Q: A proline set between asparagines marks a loop of this target, a T9SS type A sorting domain-containing protein from an Ignavibacteria bacterium.

The target sequence is: MIGTPDNFSLTQNYPNPFNPSTKISYSIPSEGKVSLSIFDMTGKEVKSLVNSVQTAGYYSVSFDGSSLASGVYYYRVTVTGQNNFVATRKMLLVK

The starting minibinder, 82 residues long, is: DNAGATPEQLKRKRIAKKKFRKAFKKGKKLVAKMRPKARRKYGMVLAFLEDQMKGASADDAEHYLRQLEIEVKKMEAALAAQ

How do they meet?

A: The structures and outcomes here are all computed, by predicting each complex and assessing its interface, and none is measured. On the binder's second helix, Lys41 rests on target Val94, Val45 on Pro17 and Leu92, and Phe48 on Asn16, Lys90, Met91 and Leu92, while Asp51 forms a salt bridge with target Lys90. On the third helix, Asp60 pairs with target Arg89, and Tyr64 packs against and hydrogen-bonds to target Gln12. Each step alters the reference, meaning the best binder so far.

Q: What comes of changing lysine 41 to arginine and phenylalanine 48 to tryptophan?

A: The design ranks lower. The original residues cover target Val94, Asn16 and the Lys90 to Leu92 strand, but the variant has no reliable placement. The larger side chains may fit poorly, though neither can be blamed alone.

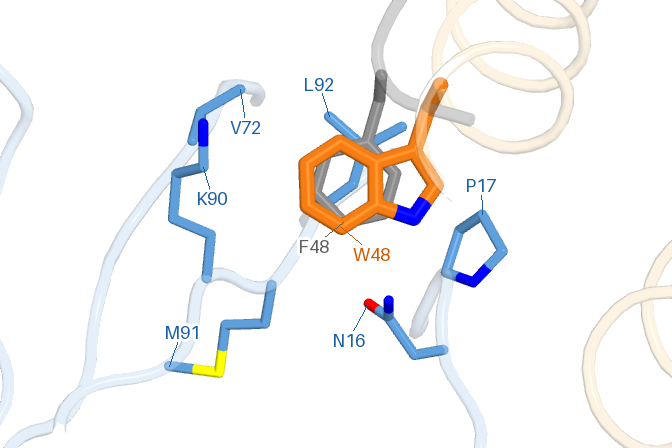
Phenylalanine 48 to tryptophan, with the old side chain gray, the new one orange, and target residues including Asn16 and Met91 blue. Each close-up shows one of several predicted models, with close polar atoms joined by dashes; the text follows the consensus of the predictions, so the two can differ.

Q: And valine 45 to leucine with glutamine 52 to phenylalanine?

A: That is a predicted loss. Val45 lies against target Pro17 and Leu92, while Gln52 only grazes Gln12 and Lys90. Added bulk could disturb the seating of the helix, but the new arrangement is too uncertain to show how.

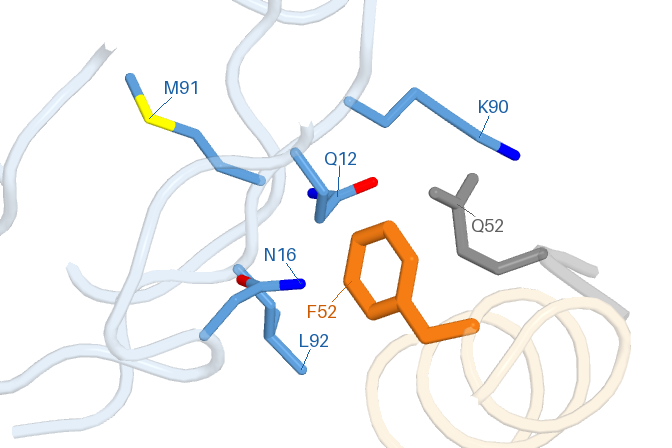
Glutamine 52 to phenylalanine, near target Gln12 and Lys90.

Q: What about valine 45 to alanine and phenylalanine 48 to serine?

A: It ranks far lower, with no dependable docking. Both substitutions remove nonpolar surface that lay against the target's loop and strand, so lost packing is the likely cause.

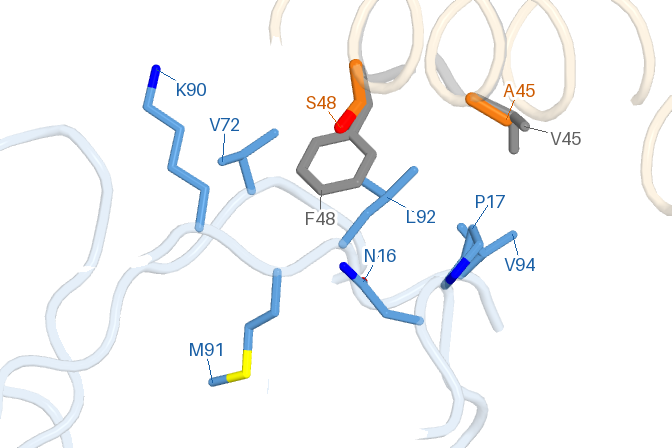
Valine 45 to alanine and phenylalanine 48 to serine, overlaid on the earlier pose beside target Pro17 and Leu92.

Q: How does tyrosine 64 to phenylalanine fare with glutamate 71 to glutamine?

A: It ranks higher and becomes the reference. Phe64 gives up the hydrogen bond to target Gln12 but keeps the packing, and binder His63 now settles against Gln12 too. Position 71 only brushes target Pro17, before and after. The hydrogen bond seems dispensable, though the gain could come from either substitution.

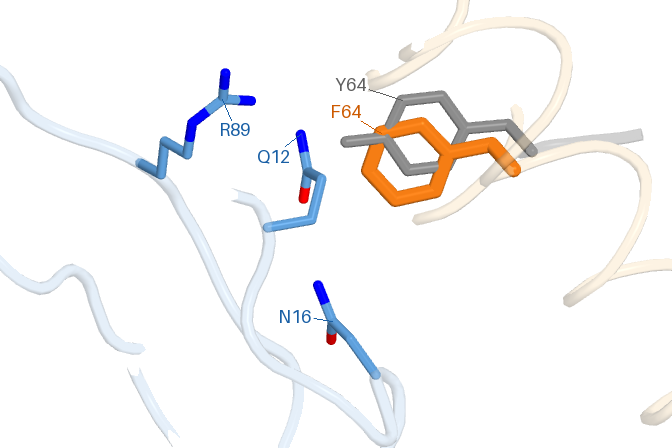
Tyrosine 64 to phenylalanine, with target Gln12, Asn16 and Arg89.

Q: What does valine 45 to tyrosine do?

A: It brings a large predicted loss. In this reference Val45 sits against target Pro17 and Val94, and with tyrosine the binder cannot be placed with confidence. The space probably suits a compact side chain better than a long, polar-tipped ring.

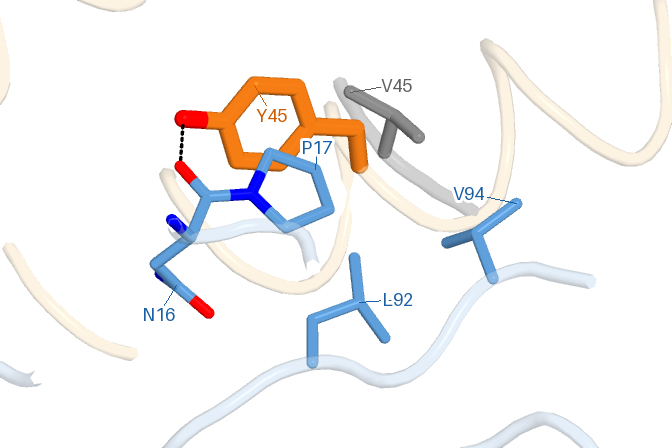
Valine 45 to tyrosine, beside target Pro17 and Val94.

Q: Suppose the step is leucine 49 to phenylalanine and aspartate 60 to threonine?

A: The pair ranks lower. Phe49 packs against target Pro17, which leucine hardly reached, but Thr60 loses the salt bridge to target Arg89. Binder Met44 also shifts from target Leu92 to Ser70, Phe48 picks up target Val72, and Gln67 leaves target Asn16. The new packing may not repay the lost charge pair.

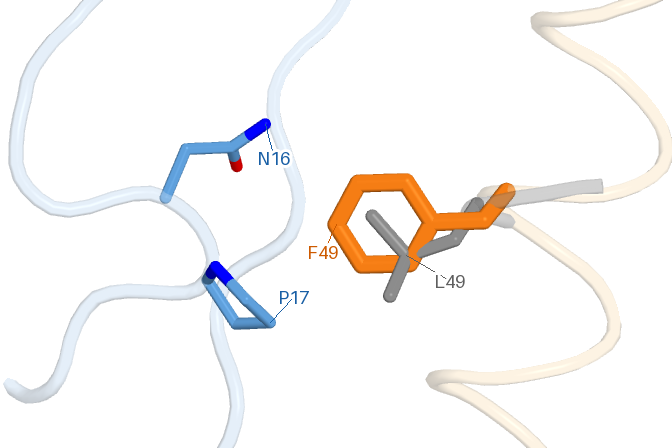
Leucine 49 to phenylalanine, with target Asn16 and Pro17.

Q: And aspartate 60 to asparagine with histidine 63 to glutamine?

A: This is also a predicted loss. Asn60 has aspartate's shape without its charge and no longer holds target Arg89, while Gln63 merely skims target Gln12, where histidine packed. Both steps that neutralize position 60 fall behind, which suggests the salt bridge matters, although neither isolates it.

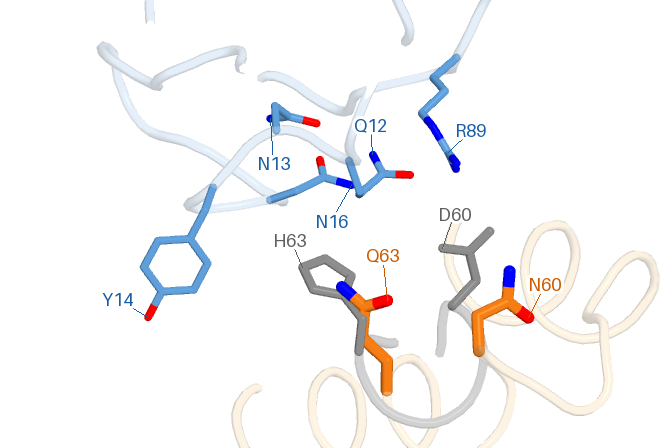
Aspartate 60 to asparagine and histidine 63 to glutamine, near target Gln12 and Arg89.

Q: What happens with phenylalanine 48 to isoleucine alone?

A: The design ranks far lower. The ring's contacts with target Asn16, Lys90, Met91 and Leu92 give way to an unresolved interface. Being hydrophobic is apparently not enough, as a short, branched side chain probably cannot span loop and strand like a flat ring.

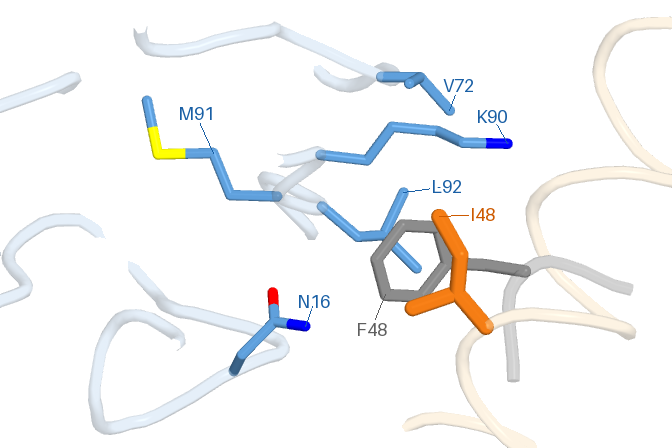
Phenylalanine 48 to isoleucine, among target Asn16, Lys90, Met91 and Leu92.

Q: And phenylalanine 48 to isoleucine together with leucine 49 to tyrosine?

A: Again the predicted loss is large, and no trustworthy complex emerges. Leu49 only grazes target Pro17, and a ring placed there does not appear to replace the one removed next door.

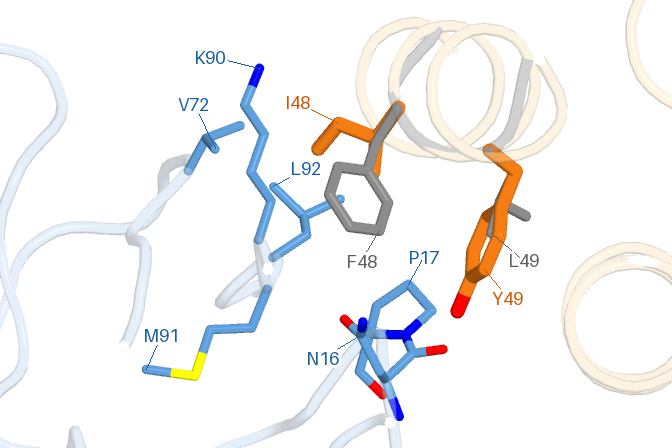
Phenylalanine 48 to isoleucine and leucine 49 to tyrosine, overlaid on the earlier pose near target Pro17 and Met91.

Q: How about glutamine 52 to serine and phenylalanine 64 to glutamate?

A: That ranks lower. Ser52 keeps only a faint contact with target Lys90, and Glu64 scarcely meets target Gln12, where the ring packed. Binder Gln67 loses target Asn16, although Phe48 gains target Val72. Reduced packing on Gln12 is a plausible cause, but the serine may contribute.

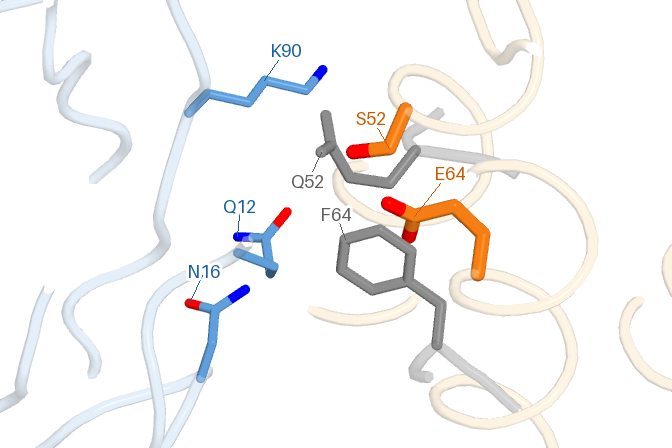
Glutamine 52 to serine and phenylalanine 64 to glutamate, with target Gln12, Asn16 and Lys90.

Q: What follows from phenylalanine 48 to valine and phenylalanine 64 to serine?

A: A large predicted loss follows. The rings that met the target's strand and Gln12 are gone, and the binder's position becomes uncertain. Given the isoleucine result, the change at 48 could account for much of this.

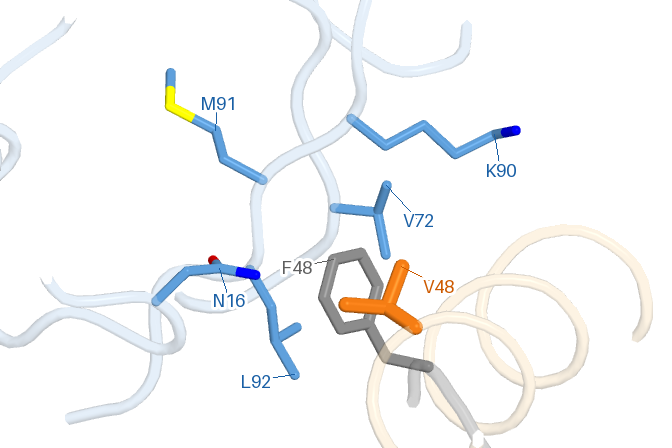
Phenylalanine 48 to valine, beside target Asn16, Met91 and Leu92.

Q: What about aspartate 1 to serine and alanine 5 to aspartate?

A: It is a predicted gain, and both substitutions join the reference. These positions lie in the binder's opening loop and make no lasting contact with the target in either version, so the contacts do not explain the result.

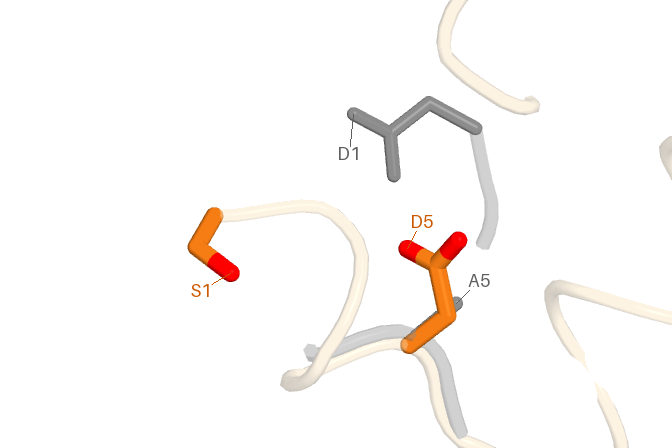
Aspartate 1 to serine and alanine 5 to aspartate, with the old binder overlaid on the new pose and no target residue close enough to draw.

Q: Where does phenylalanine 48 to tyrosine land?

A: It ranks lower. Tyr48 keeps the ring's packing and adds hydrogen bonds to target Gln12, Asn16 and the backbone of Lys90. Binder Val45 also gains target Leu92, and Gln71 gains target Pro17. These contacts do not account for the loss. One possibility is that stripping water from the hydroxyl costs more than its new bonds return.

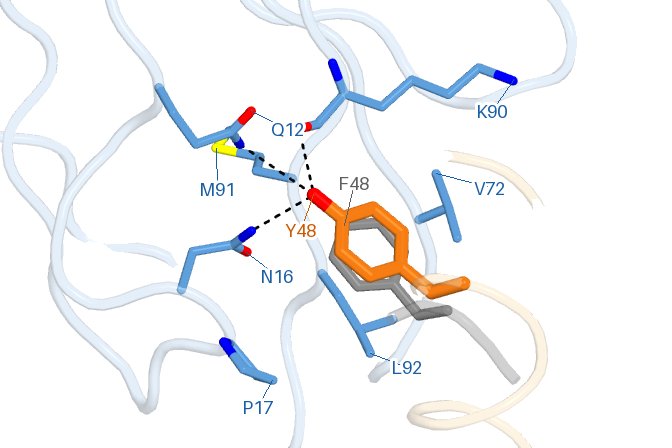
Phenylalanine 48 to tyrosine, with target Gln12, Asn16 and Lys90.

Q: And methionine 44 to arginine with glutamine 67 to lysine?

A: The variant ranks far lower and has no clear docking position. Met44 lay on target Leu92, and Gln67 on target Asn16. Positive charge may be poorly tolerated at these packed positions, especially beside leucine, but the two effects cannot be separated.

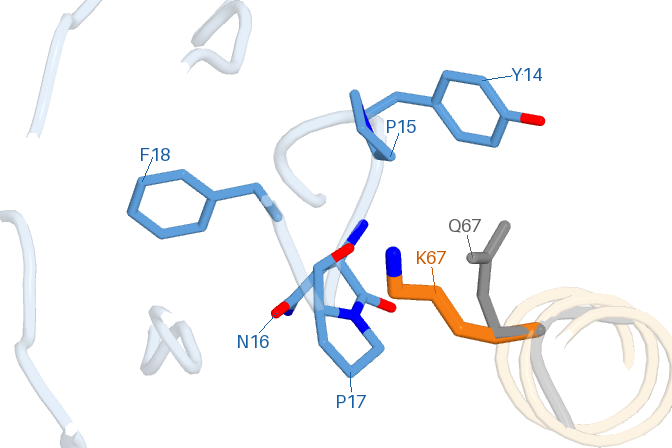
Glutamine 67 to lysine, overlaid on the earlier pose near target Tyr14, Asn16 and Pro17.

Q: What does histidine 63 to phenylalanine do?

A: It gives a large predicted gain and becomes the reference. His63 only brushes target Gln12 in the preceding design, whereas Phe63 packs against Gln12, Tyr14 and Asn16. Binder Asp60 also gains a hydrogen bond to target Gln12. Amides and tyrosine offer flat faces despite their polar groups, and the larger, less polar ring probably covers them better.

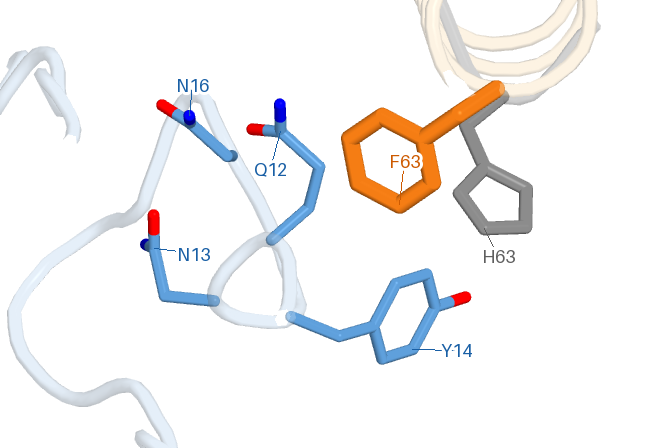
Histidine 63 to phenylalanine, beside target Gln12, Asn13, Tyr14 and Asn16.

Q: How does phenylalanine 48 to asparagine fare with phenylalanine 63 to tyrosine?

A: It ranks far lower. Both original rings touch target Asn16 and their own neighboring patches, but the variant's contacts cannot be assigned reliably. A small polar residue at 48 is the likelier cause given earlier steps, so tyrosine at 63 cannot be judged separately.

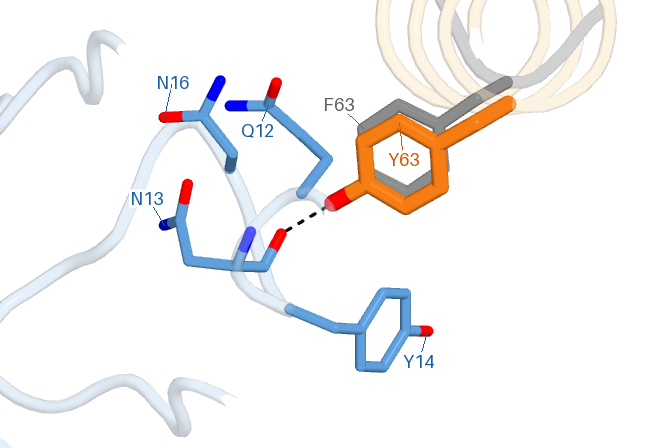
Phenylalanine 63 to tyrosine, near target Gln12, Tyr14 and Asn16.

Q: And valine 45 to phenylalanine?

A: The predicted loss is large. Valine's fit against target Pro17 and Val94 gives way to an unsettled complex. Since tyrosine behaves similarly, ring bulk looks more responsible than the hydroxyl.

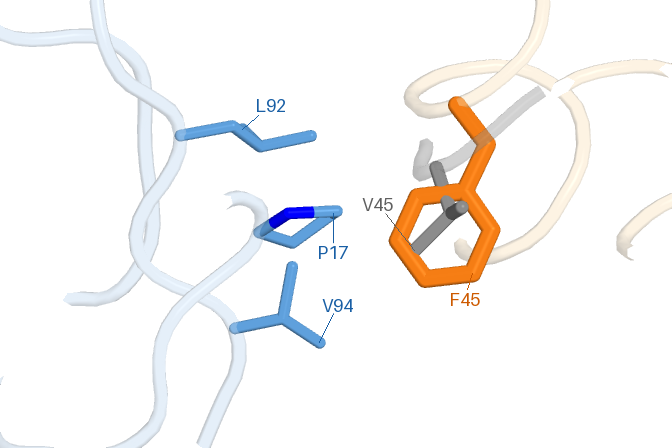
Valine 45 to phenylalanine, with target Pro17, Leu92 and Val94.

Q: Which design is best overall?

A: It is the one carrying aspartate 1 to serine, alanine 5 to aspartate, histidine 63 to phenylalanine, tyrosine 64 to phenylalanine and glutamate 71 to glutamine. It ranks far higher than the start, and its interface is predicted with confidence.

Its sequence is: SNAGDTPEQLKRKRIAKKKFRKAFKKGKKLVAKMRPKARRKYGMVLAFLEDQMKGASADDAEFFLRQLEIQVKKMEAALAAQ

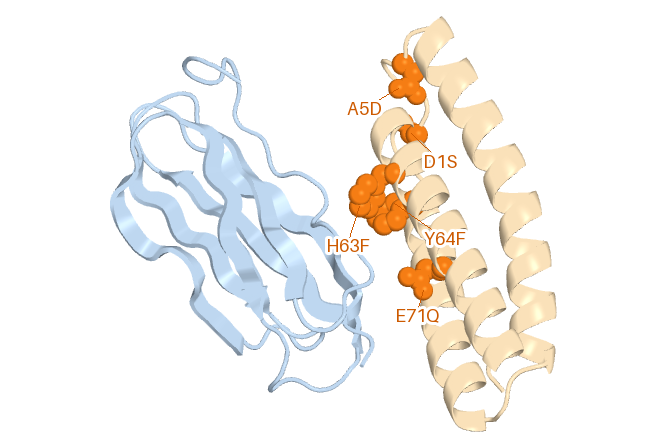
The whole final complex, with the target pale blue, the binder pale orange, and side chains that differ from the start as orange spheres.

Q: So what does this target want from a binder?

A: On the binder's second helix, the predictions favor Phe48 spanning target Asn16 and the Lys90 to Leu92 strand, with compact Val45 against target Pro17 and Val94. Met44 and Lys41 extend that surface over target Leu92 and Val94.

On the third helix, they favor Phe63 across target Gln12, Tyr14 and Asn16, the only gain traced to a single substitution. Alongside it, they appear to favor a ring at 64 against target Gln12 and a negative charge at 60 for target Arg89, while Gln67 rests on target Tyr14.

They disfavor rings at 45 and replacing Phe48, even with a tyrosine that adds hydrogen bonds. Less firmly, because the evidence comes from paired substitutions, they disfavor neutralizing Asp60, putting serine or glutamate at 64, and adding positive charge at 44 and 67.